# Side-chain swaps in a nanobody against an HxlR-family regulator

The starting design is a 115-residue nanobody directed at an HxlR-family transcriptional regulator from Sinomicrobium oceani.

Target sequence: MPFSTRETSEKTNVKPVSVLFDLLGRSRAVDILWYLSSGTRTFRKLRDHCSPVSPTTLDKRLKELIQGCLIEKIPEGYALTTQGKDILEILKPLEPWATQWASMFEKP

Starting nanobody: QVQLVESGGGLVQAGGSLRLSCAASGFPSGLYKLYWYRQAPGKEREWVAAISGNGKWLEYADSVKGRFTISRDNAKNTVYLQMNSLKPEDTAVYYCYVSRYGEYWGQGTQVTVSA

This is the structural model for those sequences.
């Protein structure tokens, strides 16, 4: 697993899904993936979409997503990989669920 | 050693069809997204279509949507671009491209569409 290689799999009980959640839980990570679902984006367009975010933070997120094989760099900018497309399909039902879940915290 | 080789280009009249192939040797079949690009004389290279490694996700540039179909045969590690209803503006050198495992371009295949 790209984000847990120093903790070698031979010494830990790290589940692959936990590695995925760590990656997706980084600031803007899922937002970047969602924005890329409609097409390839340049670094500048990603920065504008994720504003306010520092270019250094955005670059780090993009490198993490590339290392996690969810996006890749192409001549037009950044695009979803096969795995990136697949994980967004899996995550799509969460949007309406989360909307209803959040209404439980609203005061009458 | 990895290599991308395009074939199937040629001269065709407007309204005609061609099928391009991209033979990918050395890449692990089914595990990489493949992109088709084209470059017309004096223009910048532009994206045309893409297919996910498992063939589930197909993407097309607006200019070719409905006329071109991308597909793959993972048993042969080959990706196809079926080009129908060709127009003179489709005239270009067509390239396949893979970003996974590094940046790899094929040498290209010429497509010429005459009026």
């Amino acid at each position: 697993m790209p984000f847990s290689t120093r903790e070698t799999s031979e010494k830990t009980n790290v589940k692959p899904v936990s590695v995925l959640f760590d990656l997706l839980g980084r600031s803007r990570a899922v937002d970047i993936l969602w924005y890329l679902s409609s097409g390839t984006r340049t670094f500048r367009k990603l920065r504008d979409h994720c504003s306010p975010v520092s270019p250094t933070t955005l670059d780090k997120r993009l490198k993490e997503l590339i290392q996690g094989c969810l996006i890749e760099k192409i001549p037009e900018g950044y695009a979803l990989t096969t795995q990136g497309k697949d994980i967004l399909e899996i995550l799509k039902p969460l949007e309406p669920w989360a909307t209803q879940w959040a209404s439980m915290f609203e005061k009458p | 050693q990895v290599q991308l080789v395009e074939s199937g280009g040629g001269l065709v009249q407007a309204g005609g069809s061609l099928r391009l192939s991209c033979a990918a040797s050395g890449f692990p079949s089914g595990l990489y997204k493949l992109y088709w690009y084209r470059q017309a004389p004096g223009k910048e290279r532009e994206w045309v279509a893409a297919i996910s490694g498992n063939g589930k996700w197909l993407e097309y540039a607006d200019s070719v949507k409905g006329r071109f179909t991308i597909s793959r045969d993972n048993a042969k590690n080959t990706v196809y671009l079926q080009m129908n209803s060709l127009k003179p503006e489709d005239t270009a050198v067509y390239y396949c491209y893979v970003s996974r495992y590094g940046e790899y371009w094929g040498q290209g295949t010429q497509v010429t569409v005459s009026a």

Residues are numbered sequentially along each chain, with no antibody numbering scheme. All structures and binding outcomes here come from computation, and none has been measured.

The nanobody sits across two neighbouring patches. Its CDR2 loop lies against a target helix carrying T82, K85, D86 and E89. Its Y35, Y37, Y97, S99 and W105 cover the target strand and loop running from E72 to E76. Between these patches, K33 of CDR1 reaches the backbone of target L80.

Every swap is made in the nanobody. Each candidate is built from, and compared with, the best design so far, called the parent.

## Candidate 1: S52->P

S52, in CDR2, rests against target T82. Predicted binding strength for the S52->P variant is lower than for the parent, which is kept. No reliable pose emerges. Proline removes a backbone NH and restricts the chain, so it may distort the loop where it meets the helix.

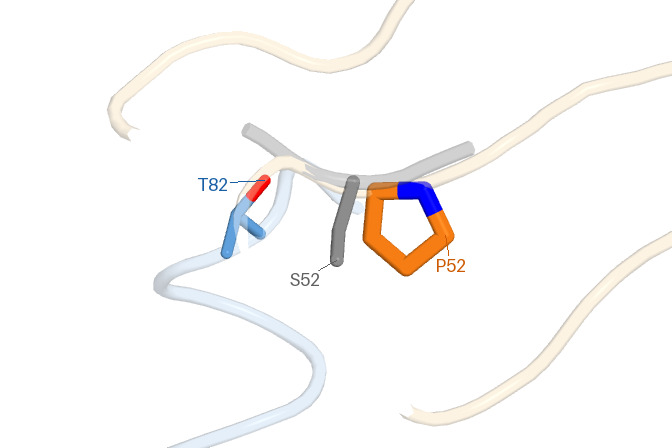
S52->P beside target T82, with the old side chain in gray, the new one in orange and the target in blue. The close-ups each come from a single predicted structure, whose polar contacts are dashed; the text counts only contacts that most of the models share.

## Candidate 2: Y97->H

Y97, in CDR3, packs against target I74 and P75. Modelled binding deteriorates after Y97->H, and the swap is dropped. The variant cannot be placed with confidence. Histidine is smaller and more polar than tyrosine, probably a poorer partner for these nonpolar side chains.

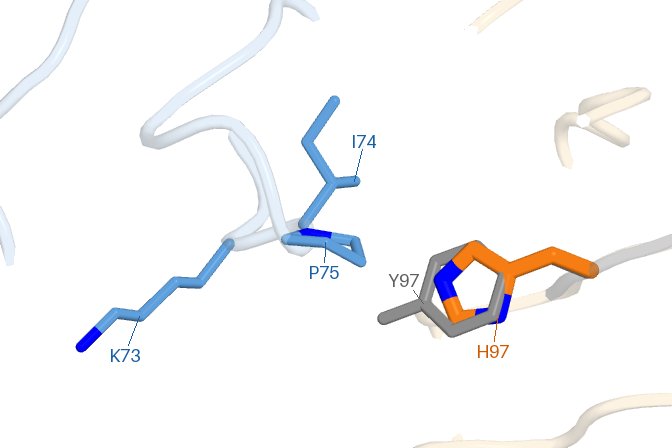
Y97->H laid onto the parent's pose, near target K73, I74 and P75.

## Candidate 3: K33->A + R100->Y

K33 hydrogen-bonds to the backbone of target L80, while R100, in CDR3, touches target C69 and hydrogen-bonds to Q83. For the double variant, computed affinity declines, so the parent stays. Its pose is uncertain. Alanine cannot replace lysine's hydrogen bond and tyrosine lacks arginine's charge, but this candidate cannot separate the two effects.

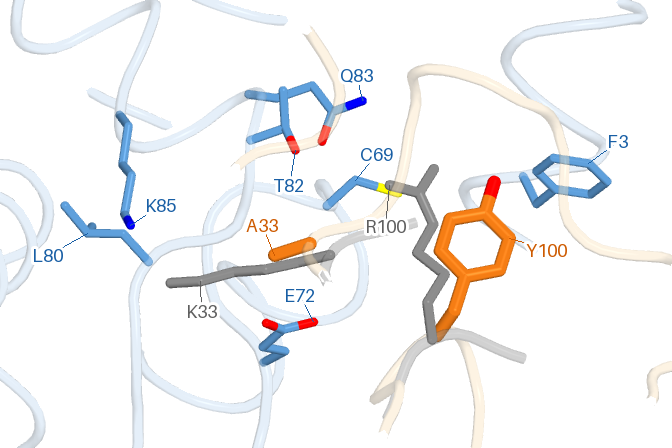
K33->A + R100->Y among target residues including C69, L80 and Q83.

## Candidate 4: N54->Q

N54, in CDR2, only grazes target T82 and D86. The N54->Q variant is predicted to bind the target worse and is set aside. It yields no dependable pose. Glutamine keeps the amide but carries it one carbon farther out, which may suit the loop less well; such faint starting contacts explain little.

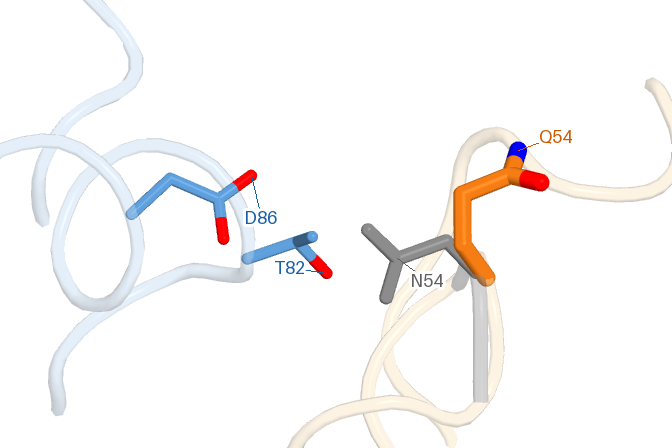
N54->Q laid onto the parent's pose, near target T82 and D86.

## Candidate 5: S52->D + G53->A

Both CDR2 residues meet target T82, S52 by packing and G53 through a backbone hydrogen bond. With S52->D + G53->A, the nanobody appears in the model to bind less tightly, and the pair is discarded. No convincing placement is found. Aspartate brings charge to a close contact, and alanine narrows the backbone shapes open to glycine. Either could be responsible.

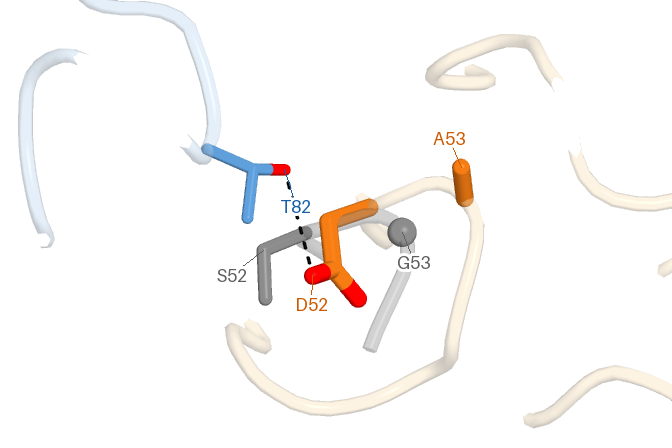
S52->D + G53->A beside target T82.

## Candidate 6: Y97->F

This swap removes the hydroxyl from the ring that packs on target I74 and P75. Predicted binding strength for Y97->F is higher than for the parent, and it becomes the new parent. F97 packs on the same residues. Together with the histidine result, this suggests that the patch prefers a nonpolar ring, perhaps because a polar group is costly to shield from water here.

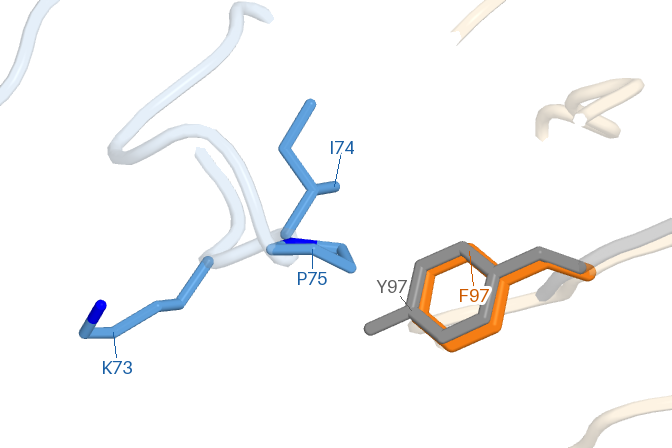
Y97->F with target K73, I74 and P75.

## Candidate 7: S99->V

S99, in CDR3, packs on target E72 and hydrogen-bonds to the backbone of K73. Modelled binding deteriorates sharply after S99->V, so the parent keeps its serine. The complex has no trustworthy pose. Valine is branched and has no hydroxyl, and this particular parent may depend on serine's hydrogen bond or small size.

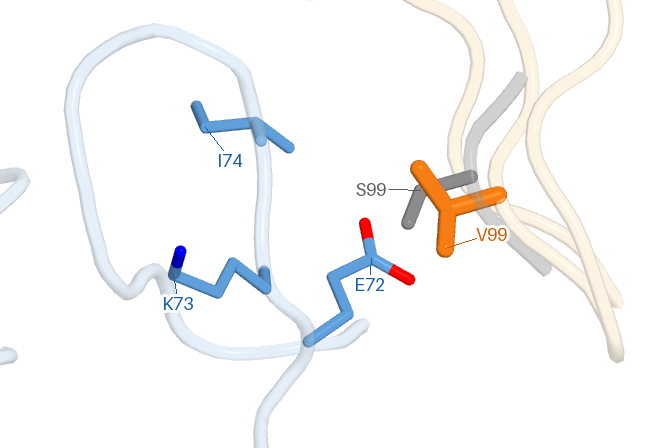
S99->V with target E72, K73 and I74.

## Candidate 8: E103->Q

E103, in CDR3, has no lasting contact with the target. For the E103->Q variant, computed affinity holds about steady, and the parent is unchanged. Q103 does form a hydrogen bond to the backbone of target K73. An exposed hydrogen bond often just replaces one to water, which may be why it brings no clear gain.

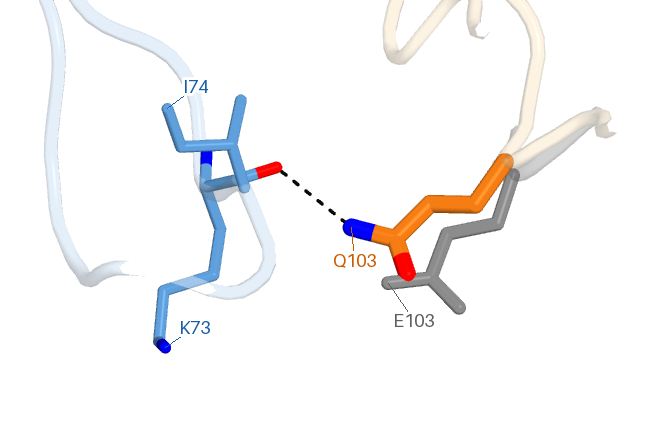
E103->Q near target K73 and I74.

## Candidate 9: K33->S

This time K33, which hydrogen-bonds to the backbone of target L80, changes alone. The K33->S variant is expected to bind the target worse and is not kept. Its position on the target is unresolved. Serine can donate a hydrogen bond, but is probably too short to reach the backbone as lysine does.

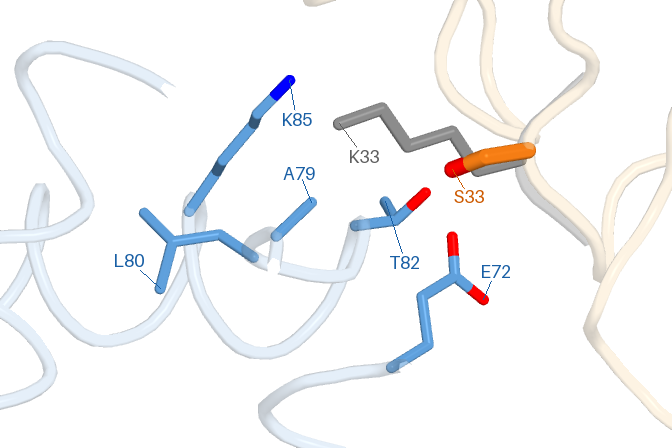
K33->S with target E72, A79, L80, T82 and K85.

## Candidate 10: G30->S + W57->Y

G30, in CDR1, makes no steady target contact. W57, in CDR2, packs on target K85 and E89 and hydrogen-bonds to D86. With G30->S + W57->Y, the nanobody is predicted to bind more tightly, and both swaps are carried forward.

Y57 retains those contacts, adds packing on D86 and hydrogen-bonds to the backbone of K85, while S30 stays clear of the target. Tyrosine's slimmer ring and hydroxyl plausibly fit this charged helix better, although S30 could contribute by shaping its loop.

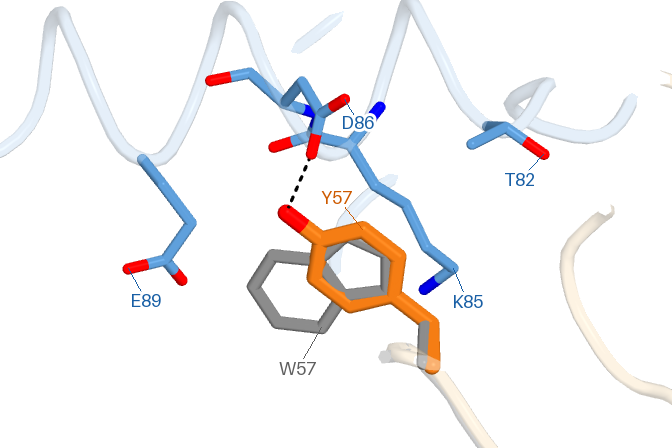
W57->Y against target T82, K85, D86 and E89.

## Candidate 11: R100->Y

In the current parent, R100 packs on target C69. Computed binding strength for R100->Y is lower than for the parent, so arginine stays.

Y100 only brushes C69, and Y57 stops packing on target D86. New hydrogen bonds appear from the L31 backbone to target T82, from N54 to target D86 and from Y101 to the backbone of target Q67. The interface seems to shift, with the added bonds failing to repay the lost packing or charge.

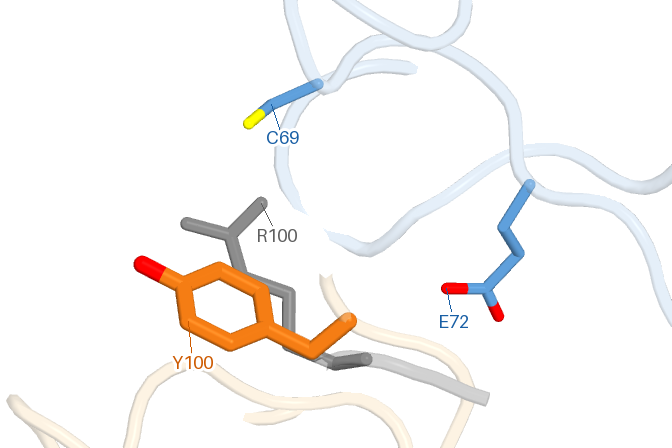
R100->Y near target C69 and E72.

## Candidate 12: K33->D + Y35->V

In CDR1, K33 bonds to the backbone of target L80, and Y35 hydrogen-bonds to target E72 while packing on E72 and I74. Predicted binding deteriorates greatly after K33->D + Y35->V, and neither swap is kept. No credible pose remains. Aspartate would put negative charge near the acidic E72, and valine lacks both ring and hydroxyl. Their shares of the loss are unknown.

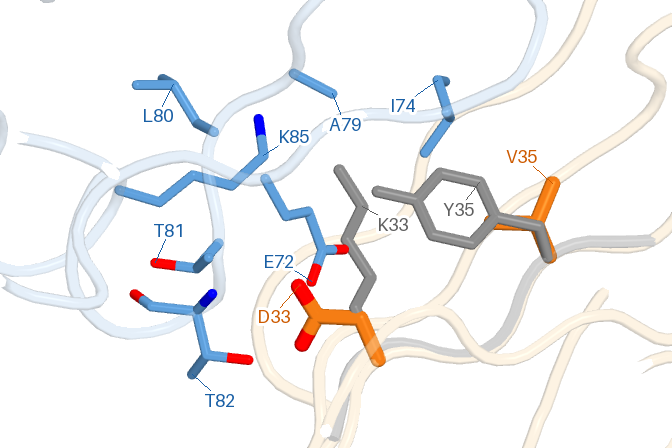
K33->D + Y35->V laid onto the parent's pose, with target residues including E72, I74 and L80.

## Candidate 13: Y101->K

Y101, in CDR3, has no persistent contact with the target. For the Y101->K variant, modelled affinity improves, making it the new parent. K101 has no steady contact either. Elsewhere, the L31 backbone gains a hydrogen bond to target Q83, and R100 leaves target C69. The effect is probably indirect, through loop shape or overall charge, and the contacts do not settle which.

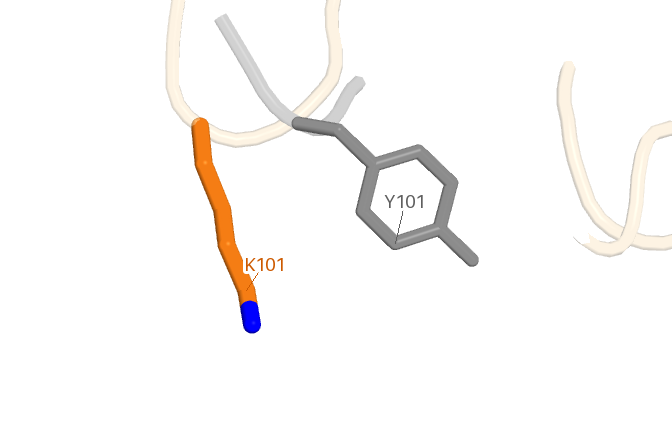
Y101->K, with no target residue close enough to be drawn.

## Candidate 14: L31->T + S99->R

L31, in CDR1, hydrogen-bonds through its backbone to target Q83. S99 packs on target E72 and bonds to the backbone of K73. The L31->T + S99->R variant is predicted to bind much worse and is dropped. It finds no reliable placement. Arginine might seem a natural partner for E72, but may be too bulky here. Threonine could also disturb CDR1.

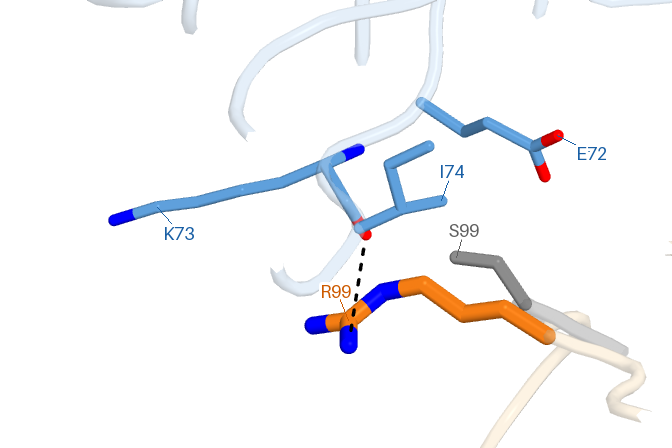
S99->R with target E72, K73 and I74.

## Candidate 15: Y57->F

Y57 now packs on target K85 and D86 and hydrogen-bonds to D86. With Y57->F, the nanobody appears in the model to bind less tightly, so tyrosine is retained. F57 packs on K85, D86 and E89 but makes no hydrogen bond. Tryptophan and tyrosine can both donate one to D86, which likely matters. Removing a hydroxyl thus has opposite predicted effects on this charged helix and on the nonpolar patch facing position 97.

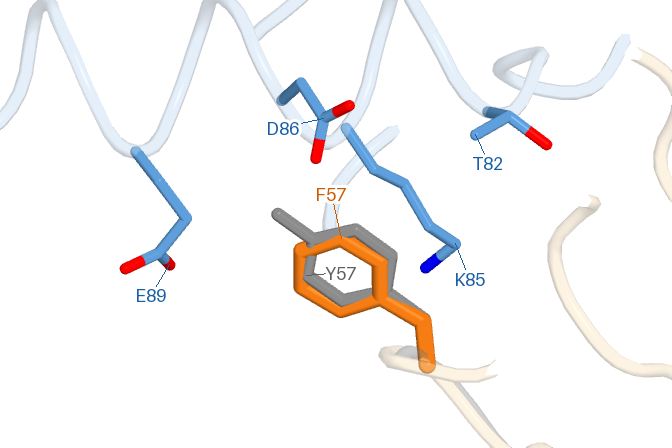
Y57->F against target T82, K85, D86 and E89.

## Candidate 16: S99->V

S99 still packs on target E72 and bonds to the backbone of K73, in a parent that has acquired S30, Y57 and K101 since candidate 7. Predicted binding strength for S99->V is higher than for this parent, and the swap is carried forward.

V99 packs on E72 and gives up the hydrogen bond. The same swap was strongly unfavorable earlier, so its value evidently depends on the rest of the nanobody. Nearby K101 may let CDR3 accommodate valine, but no candidate isolates that link.

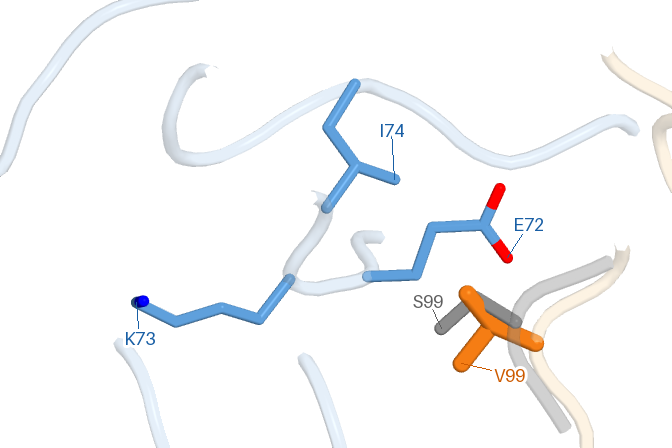
S99->V with target E72, K73 and I74.

## Candidate 17: L31->N + K33->S

The L31 backbone bonds to target Q83, and K33 to the backbone of target L80. Computed binding deteriorates steeply after L31->N + K33->S, and the parent stands.

N31 barely reaches Q83, and S33 only skims target E72 and T82. N54 also loses a hydrogen bond it makes to target D86 in the parent. The nanobody seems to loosen along the helix. K33->S was unfavorable alone, but N31 may add to the loss.

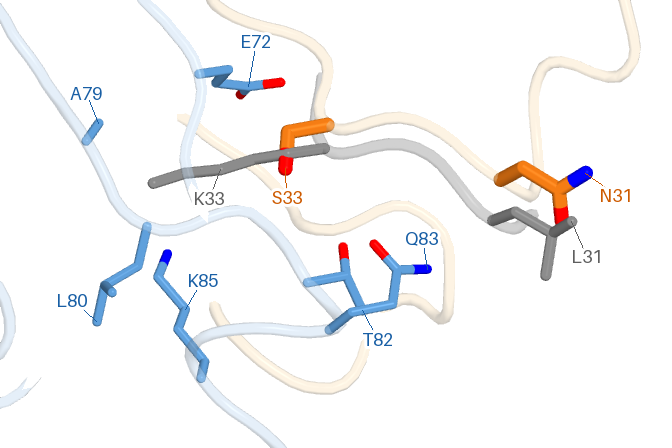
L31->N + K33->S among target residues including E72, L80, T82 and Q83.

## Candidate 18: N54->K + F97->W

N54 hydrogen-bonds to target D86, and F97 packs on target I74 and P75. For the N54->K + F97->W variant, predicted affinity declines markedly, and both swaps are dropped. No pose can be trusted. Lysine could in principle pair with D86 but may be too long, and tryptophan may crowd the nonpolar patch. Neither is tested alone.

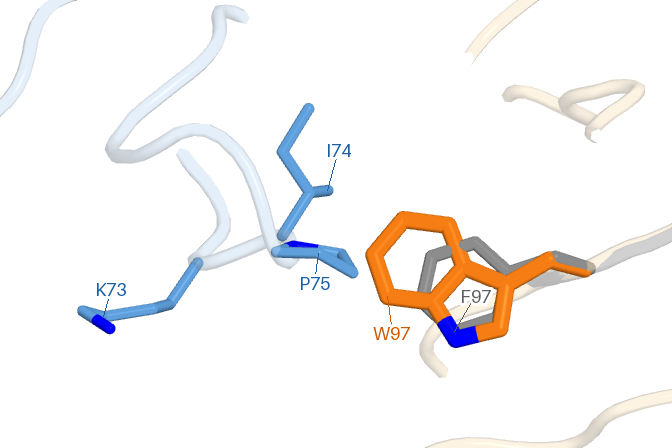
F97->W laid onto the parent's pose, near target K73, I74 and P75.

## The final design

The best design is candidate 16, carrying G30->S + W57->Y + Y97->F + S99->V + Y101->K. It is predicted to bind far better than the starting design, and its modelled interface is moderately confident.

Final nanobody: QVQLVESGGGLVQAGGSLRLSCAASGFPSSLYKLYWYRQAPGKEREWVAAISGNGKYLEYADSVKGRFTISRDNAKNTVYLQMNSLKPEDTAVYYCFVVRKGEYWGQGTQVTVSA

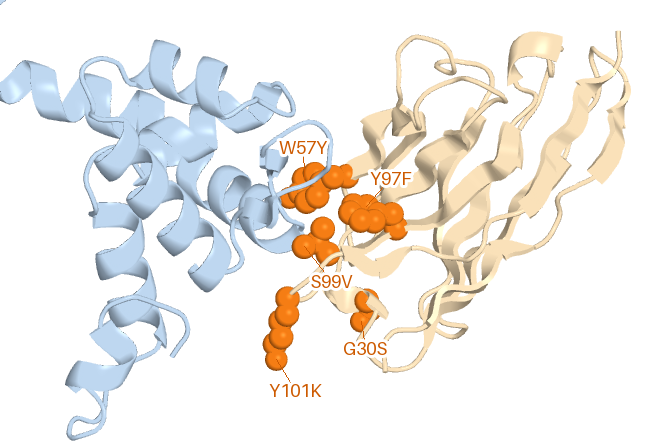
The whole final complex, with the target pale blue, the nanobody pale orange and side chains that differ from the start as orange spheres.

## What this target wants from a binder

At target I74 and P75, the predictions favor aromatic packing, with phenylalanine preferred over tyrosine or histidine at nanobody position 97. Y35, Y37 and W105 complete this patch, the tyrosines also hydrogen-bonding to target E72 and E76, though none of the three is changed alone.

Along the target helix, they favor a ring that can donate a hydrogen bond to D86, as Y57 does. N54 also bonds to D86, E59 forms a salt bridge with target K85, the small S52 and G53 fit against target T82, and the L31 backbone meets target Q83. Between the patches, they favor the long K33 reaching the backbone of target L80: every candidate that replaces it fares worse.

In CDR3, the predictions favor keeping R100 over tyrosine and placing lysine at 101, although neither holds a steady contact in the final design. Valine at 99, against target E72, is favored only with S30, Y57 and K101 in place.

The changes to avoid, by these predictions, are shortening K33, putting proline at 52, lengthening N54, making the ring at 97 more polar and removing the hydrogen-bond donor at 57. Bulky residues at 97 and 99 are also suspect, though they appear only in paired swaps.